# Designing a Minibinder for an Activator of Hsp90 ATPase Homolog

The target is an Activator of Hsp90 ATPase homolog 1-like protein from Chitinophaga, possibly just one domain of it. Its binding site combines a face of beta strands with neighbouring loops, including one near the N-terminus.

Target sequence: MSTPGKTTGHTASQGWEIGVRRTFALSPAAAWETLFSQPILGIWLDNEANIAFQKGDTYTTASGITVTVTSVTEVKVIRMKWQQKGQADTSTLQIRVIPAKDKTTISFHHEWLANGAERESMKTYWTHVLDAIGHTLKG

The starting binder has 82 residues and meets this site mainly through helices 2 and 3.

Starting sequence: QLKLDKNGNLTEESLFILYKIAYKIVKEAKDSGLLKGYSQRSLNKAVNDAFDDIVDSYSDFSQSFDFVQKNKDKHDKMLKDL

A model of the two together, with the target as the first chain:
Amino acid sequence: MSTPGKTTGHTASQGWEIGVRRTFALSPAAAWETLFSQPILGIWLDNEANIAFQKGDTYTTASGITVTVTSVTEVKVIRMKWQQKGQADTSTLQIRVIPAKDKTTISFHHEWLANGAERESMKTYWTHVLDAIGHTLKG
Amino acid sequence: QLKLDKNGNLTEESLFILYKIAYKIVKEAKDSGLLKGYSQRSLNKAVNDAFDDIVDSYSDFSQSFDFVQKNKDKHDKMLKDL
Repeated sequence: MSTPGKTTGHTASQGWEIGVRRTFALSPAAAWETLFSQPILGIWLDNEANIAFQKGDTYTTASGITVTVTSVTEVKVIRMKWQQKGQADTSTLQIRVIPAKDKTTISFHHEWLANGAERESMKTYWTHVLDAIGHTLKG
Repeated sequence: QLKLDKNGNLTEESLFILYKIAYKIVKEAKDSGLLKGYSQRSLNKAVNDAFDDIVDSYSDFSQSFDFVQKNKDKHDKMLKDL
């Protein structure tokens, strides 16, 4: 039986949130490089992205998504505000690379999404990025 | 009063102290009128953001996420009065 007063993926302390993760045969440094270089960077952010991913950096994609880096520890974790065009509210994206023996887990966690529909949309979005990473390693 | 464990990570007790500080900061801002127009979502997010910023100044900021995830029920109860 579900806990009274709770909806799956929605809490007062994290809002509408989703996490997806997958383990790859990459070092943590290689996983980080893959995430923040083309072609994977172009899949989750923009083919024309010109951002160094330093704290305070901001970038707006051609589709109107604005990201602002709020914290970064290279080859470990980055956190950024994620804002759709025309929306006053932001969500919070966290990307982690987590050592797992001789492999690395890449984890996307997205908090403070607007609603359950956006939660499901972003689950599909980040899963697609993980799929794309897997495909680049096969080729 | 803040303590680190043997691995250089903030203890759970220390993280909760920092969470209470983040809560107090947002509560005081709300009570003073600085957050006029904030929805409950925006107030709760402000607490989370303040907590993230505070933890980042002491330790690996991923600790804030792990702590909130582990302690959802406790924090949710606290936030309902905000």

Nothing here is measured: both the structures and the effects on binding are computed. Each mutant of the binder is compared with the parent sequence, the best design up to that point.

## The middle of helices 2 and 3

Problem: The binder's Ser64 hydrogen-bonds to target Arg79, and its Val68 packs against target Ser13 and Gln14. What follows from mutating Ser64 to Gln and Val68 to Gln?

Solution: The modelled interface is about as good as before, and the parent sequence stays. Neither glutamine keeps a steady contact, which suggests that the original contacts contribute little.

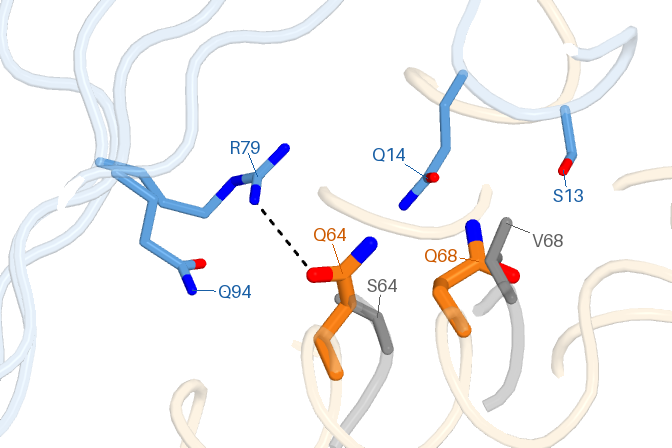
Ser64 to Gln and Val68 to Gln near target Ser13, Gln14 and Arg79, with old side chains gray, new ones orange and target residues blue. Here and below, any dashes link polar atoms that lie close in one sampled model; the description keeps to bonds found in a majority of the models.

Problem: Asn44 of the binder hydrogen-bonds to the backbone of target Ala12 and rests on target Trp112. How does Asn44 to Glu fare?

Solution: This mutant is less likely to bind, by the model, and is set aside. It has no reliable placement on the target. Glutamate is longer and lacks asparagine's amide hydrogen-bond donor, so it may fit this spot poorly.

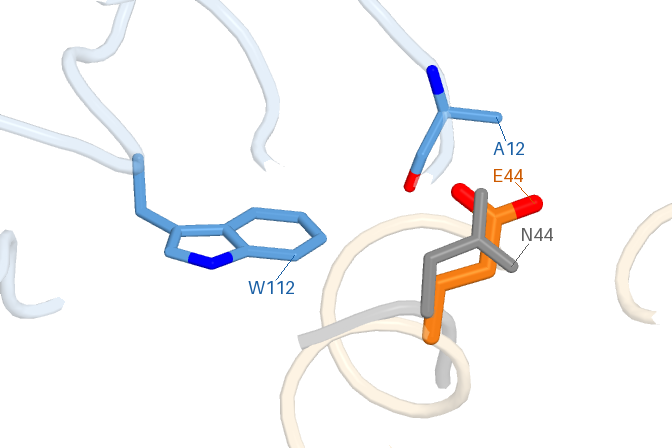
Asn44 to Glu, with target Ala12 and Trp112.

## The far end of helix 3

Problem: The binder's His75 only grazes target Ser13. What does His75 to Leu do?

Solution: The mutation is predicted to improve binding and joins the parent sequence. Leucine also just grazes Ser13, so the contacts do not explain the gain. Its greater tendency to form helices is one possibility.

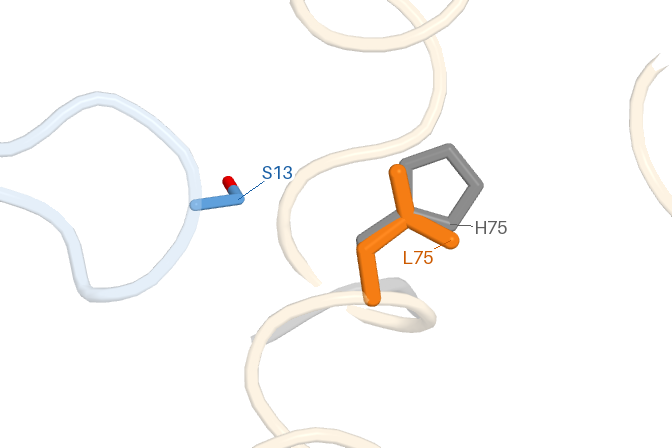
His75 to Leu, beside target Ser13.

Problem: Lys72 of the binder now makes only glancing contact with target Thr11 and Ser13. What is the effect of Lys72 to Val?

Solution: The modelled interface improves, and valine is carried forward. It packs on target Thr11, although some contacts elsewhere lapse, including the hydrogen bond from binder Gln69 to target Gln14. A compact nonpolar group probably sits better against the threonine than a flexible, charged one.

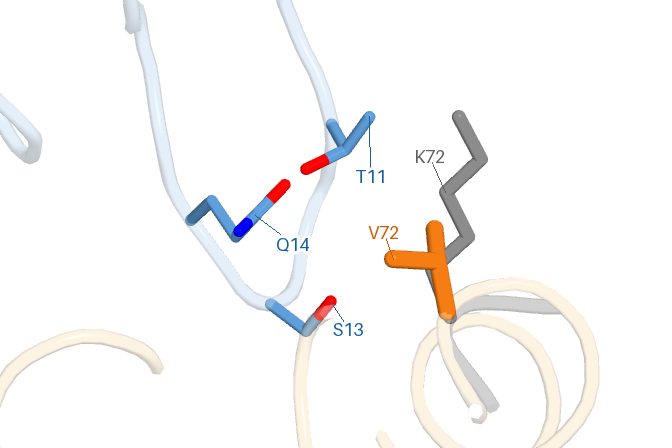
Lys72 to Val, with target Thr11, Ser13 and Gln14.

Problem: With the binder's Val72 resting on target Thr11, what happens on mutating Val72 to Asp?

Solution: Aspartate is predicted to destabilize the complex, so valine stays. The new side chain still touches Thr11, adds a salt bridge to target Lys6, and hydrogen-bonds to target Ser13 and the backbone of Ala12 and Ser13. However, binder Asp76 loses its bonds to that same backbone. The two acids may be competing for one site.

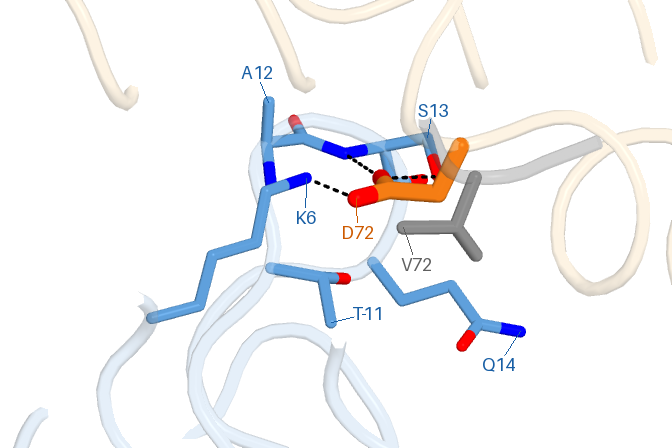
Val72 to Asp, among target Lys6, Thr11, Ala12 and Ser13.

Problem: The binder's Asp76 packs on target Ala12 and hydrogen-bonds to target Ser13 and the backbone of both residues. Where does Asp76 to Thr lead?

Solution: The mutant is far less likely to bind, by the model, and is dropped. Threonine retains the packing but none of these hydrogen bonds, and binder Asn48 loses its bond to target Trp112. A small, neutral side chain apparently cannot replace a carboxylate in holding this loop.

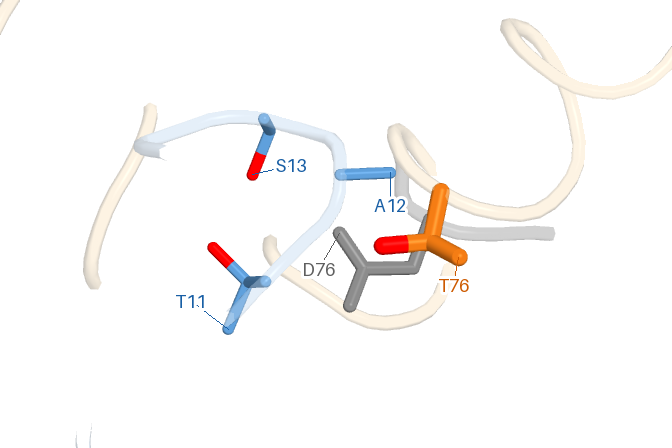
Asp76 to Thr, next to target Thr11, Ala12 and Ser13.

## The strand face and its bordering loops

Problem: The binder's Arg41 packs on target Asp89 and Trp112, with a salt bridge to the first and a backbone hydrogen bond to the second. Binder Asp60 pairs with target Lys76, and binder Phe65 lies on target Gln94, His109 and Glu111. What comes of combining Arg41 to Leu, Asp60 to Ser and Phe65 to Ile?

Solution: The modelled interface deteriorates sharply, and the parent sequence is kept. No dependable binding arrangement emerges. Two charged partners and an aromatic ring disappear together, so the blame cannot be assigned to any one mutation.

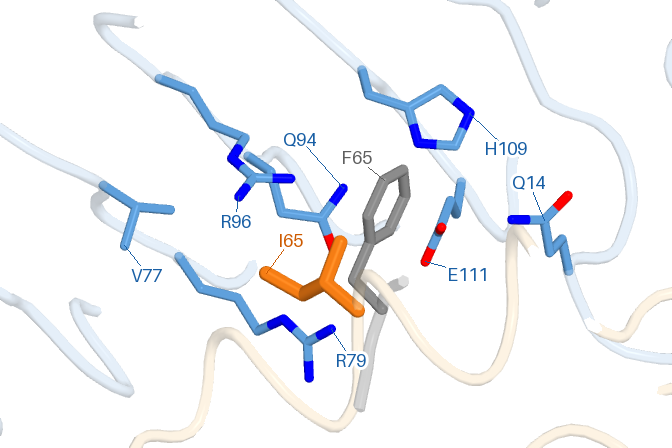
Phe65 to Ile, with target Gln94, His109 and Glu111.

Problem: Binder Phe65 covers that patch of strands, while binder Asp76 bonds to the target loop at Ala12 and Ser13. What if we make Phe65 to Ala and Asp76 to Ala?

Solution: The pair is predicted to impair binding severely and is discarded. The model cannot place this binder with confidence. Losing the acid could be enough, judging by the threonine mutant, so the ring's own contribution remains uncertain.

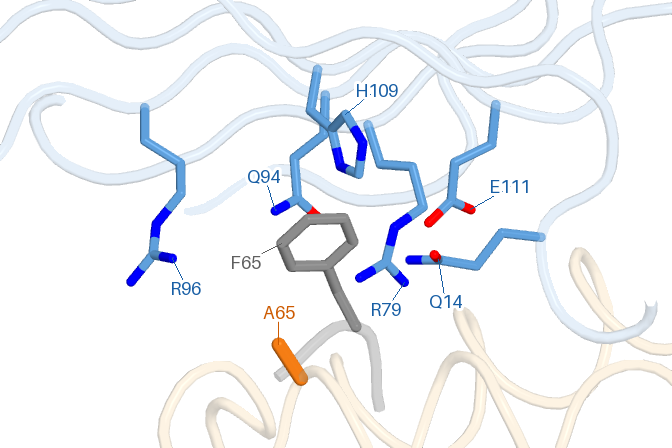
Phe65 to Ala, laid onto the parent sequence's pose, with target Gln94, His109 and Glu111.

Problem: The binder's Ser42 has no steady partner. Its Phe61 packs on target Ser71, Val72, Val77 and Arg79, with a backbone hydrogen bond to that arginine. How do Ser42 to Arg and Phe61 to Ala fare together?

Solution: They are predicted to stabilize the complex, and both are adopted. Arg42 packs on target Asp89 and forms a salt bridge with it, while Ala61 only brushes the strands. The new ion pair may outweigh the lost packing, or the ring may have been an awkward fit; this mutant cannot tell us which.

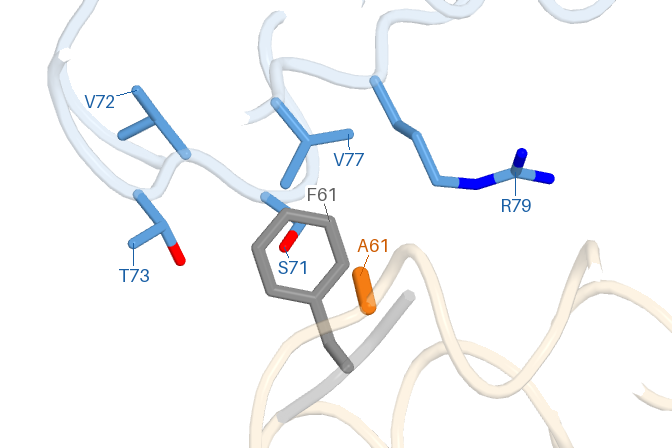
Phe61 to Ala, over target Ser71, Val72, Val77 and Arg79.

Problem: Binder Arg41 still engages target Asp89 and Trp112, binder Asp52 pairs with target Arg79, and binder Asp76 bonds to target Ala12 and Ser13. What results from Arg41 to Tyr, Asp52 to Ala and Asp76 to Glu?

Solution: By the model, this mutant is more likely to bind, and it becomes the parent sequence. Tyr41 packs on target Gly15, Trp16 and Trp112 and hydrogen-bonds to the backbone of Trp16 and Leu113. Ala52 scarcely reaches target Arg79. Glu76 stays on Ala12 but trades the hydrogen bonds for a salt bridge to target Lys6. Binder Arg42 may have freed position 41 from serving Asp89, though no single mutation can claim the gain.

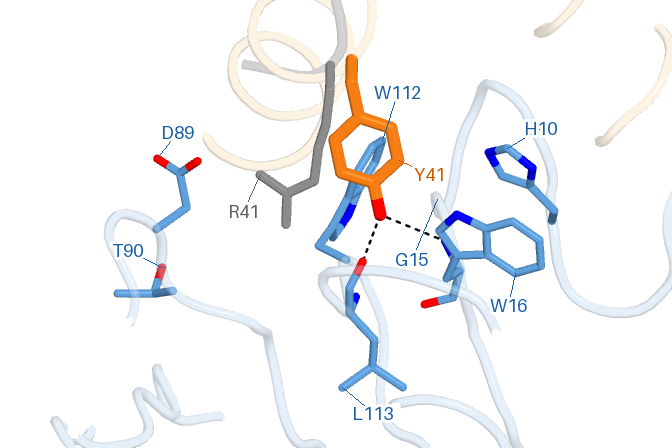
Arg41 to Tyr, with target Gly15, Trp16, Asp89, Trp112 and Leu113.

Problem: The binder's Ser64 now hardly touches target Arg79. What does Ser64 to Arg bring?

Solution: It is predicted to destabilize the complex greatly, so serine remains. The new arginine presses against target Arg79, and binder Phe65 loses contact with target Glu111. Since neutral glutamine was tolerated here in a double mutant, charge repulsion is a likelier cause than length.

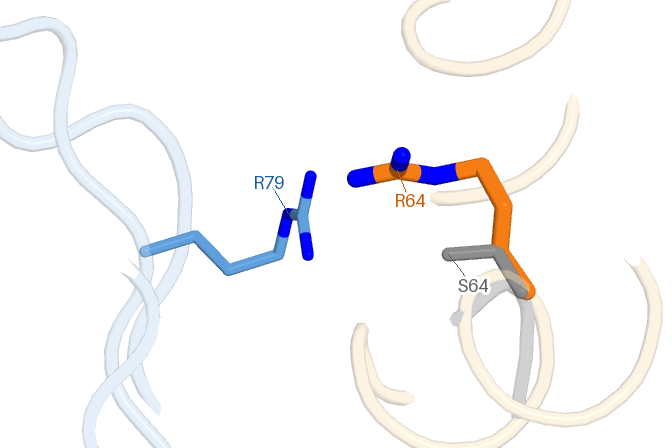
Ser64 to Arg, facing target Arg79.

## Around the target's N-terminal loop

Problem: Leu79 of the binder packs on target Ala12 and Ser13. What is the outcome of Leu79 to Gly?

Solution: Predicted binding is badly impaired, and leucine is retained. Glycine makes no lasting contact with the target. The mutation removes nonpolar cover from the loop and probably loosens the end of helix 3 too.

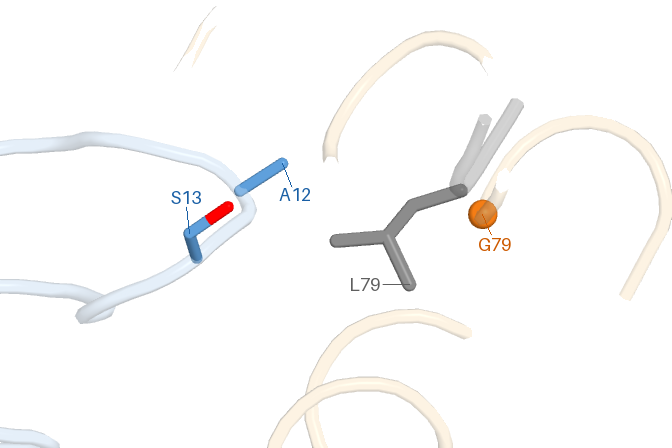
Leu79 to Gly, beside target Ala12 and Ser13.

Problem: Binder Tyr41 lies against target Gly15, Trp16 and Trp112, with its two hydrogen bonds to the target backbone. Binder Asp60 packs on target Lys76 and Val77 and pairs with the lysine. What about Tyr41 to Trp with Asp60 to Trp?

Solution: The modelled interface deteriorates, and neither mutation is kept. Trp41 packs on target Asp89 and Trp112 but lacks tyrosine's hydrogen bonds, while Trp60 forfeits the salt bridge and only skims the surface. Either loss could be responsible.

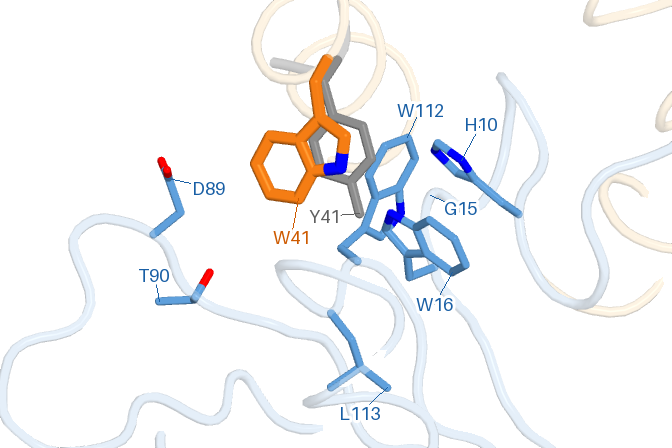
Tyr41 to Trp, with target Gly15, Trp16, Asp89 and Trp112.

Problem: Binder Tyr41 both packs and hydrogen-bonds between the target's Trp16 and Trp112. What does Tyr41 to Leu do on its own?

Solution: The model makes this mutant less likely to bind, so tyrosine stays. Leucine barely reaches target His10 and Trp112. The position seems to need reach and hydrogen bonding as well as nonpolar surface.

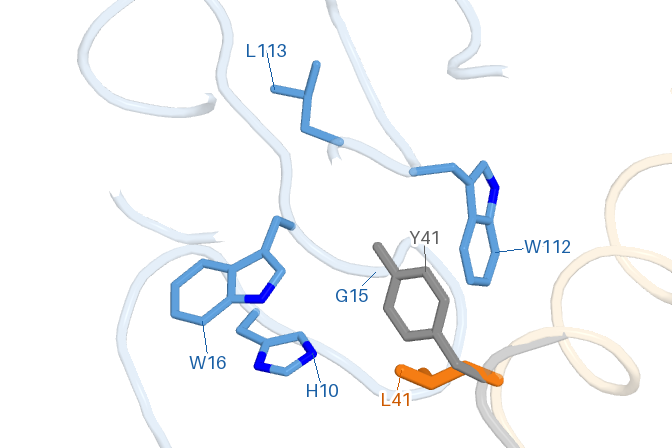
Tyr41 to Leu, with target His10, Trp16, Trp112 and Leu113.

Problem: The binder's Val68 packs on target Ser13 and Gln14, and its Gln69 lightly touches target Gln14 and His109. How do Val68 to Met and Gln69 to Arg perform?

Solution: Together they are predicted to impair binding, leaving the parent sequence unchanged. Met68 keeps valine's partners, while Arg69 packs on and hydrogen-bonds to Gln14 and forms a salt bridge with target Glu17. These added contacts do not account for the decline, though ordering two long, flexible side chains may carry a cost.

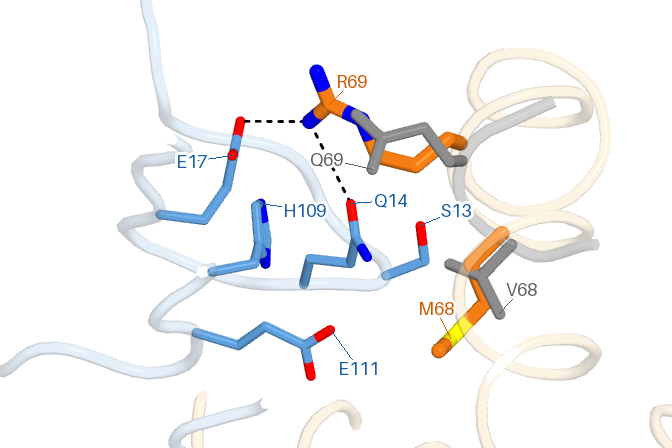
Val68 to Met and Gln69 to Arg, with target Ser13, Gln14 and Glu17.

Problem: Binder Phe65 rests on target Gln94, His109 and Glu111, and binder Glu76 pairs with target Lys6 while packing on Ala12. What follows from Phe65 to Ser and Glu76 to Val?

Solution: The modelled interface deteriorates markedly, and the mutant is rejected. Ser65 hydrogen-bonds to target Glu111 and makes a backbone hydrogen bond with Gln14, but the ring's packing is gone. Val76 touches Ala12 without the salt bridge, and binder Tyr41 loses hold of target Trp16. Again the loss of the acid at 76 may explain much of the result.

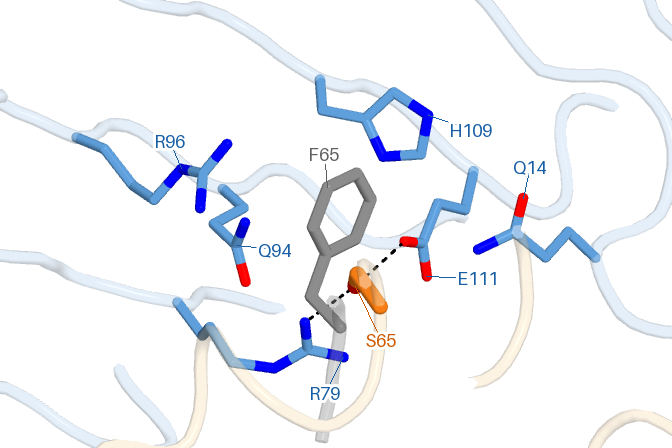
Phe65 to Ser, with target Gln14, Gln94, His109 and Glu111.

## What this target wants

The best design carries Arg41 to Tyr, Ser42 to Arg, Asp52 to Ala, Phe61 to Ala, Lys72 to Val, His75 to Leu and Asp76 to Glu. It is far more likely to bind than the starting design, by the model, and its interface is predicted with confidence.

Final sequence: QLKLDKNGNLTEESLFILYKIAYKIVKEAKDSGLLKGYSQYRLNKAVNDAFADIVDSYSDASQSFDFVQKNVDKLEKMLKDL

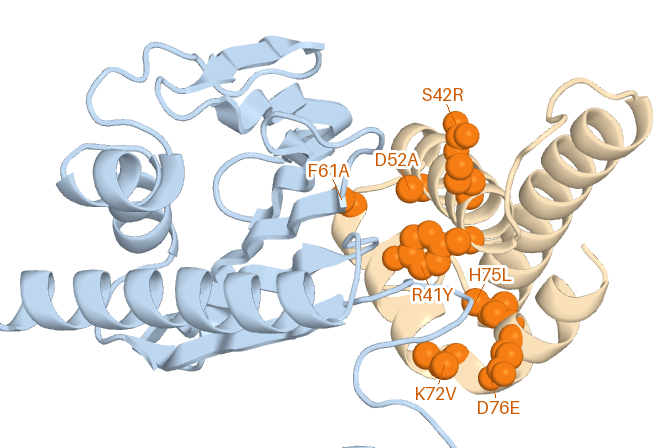
The final complex, with the target pale blue, the binder pale orange and side chains that differ from the start as orange spheres.

On binder helix 2, the predictions favor tyrosine at 41, reaching the target's two tryptophans and nearby backbone, and asparagine at 44. Arginine at 42 supplies a partner for target Asp89, while binder Lys45 and Asn48, neither of them varied, pack on target Trp112.

Against the target's N-terminal loop, they favor nonpolar side chains at binder positions 72, 75 and 79, with an acid at 76. Over the strands, binder Asp56, Asp60 and Asp66 meet target Arg79, Lys76 and Arg96, respectively. Alanine can serve at binder positions 52 and 61. Phenylalanine at 65 is the prudent choice, although it was never changed alone.

The predictions argue against a positive charge at binder position 64, an acid at 44 or 72, a neutral residue at 76, leucine at 41 and glycine at 79. They also caution against judging a mutation by its added contacts, since a new salt bridge can accompany weaker predicted binding.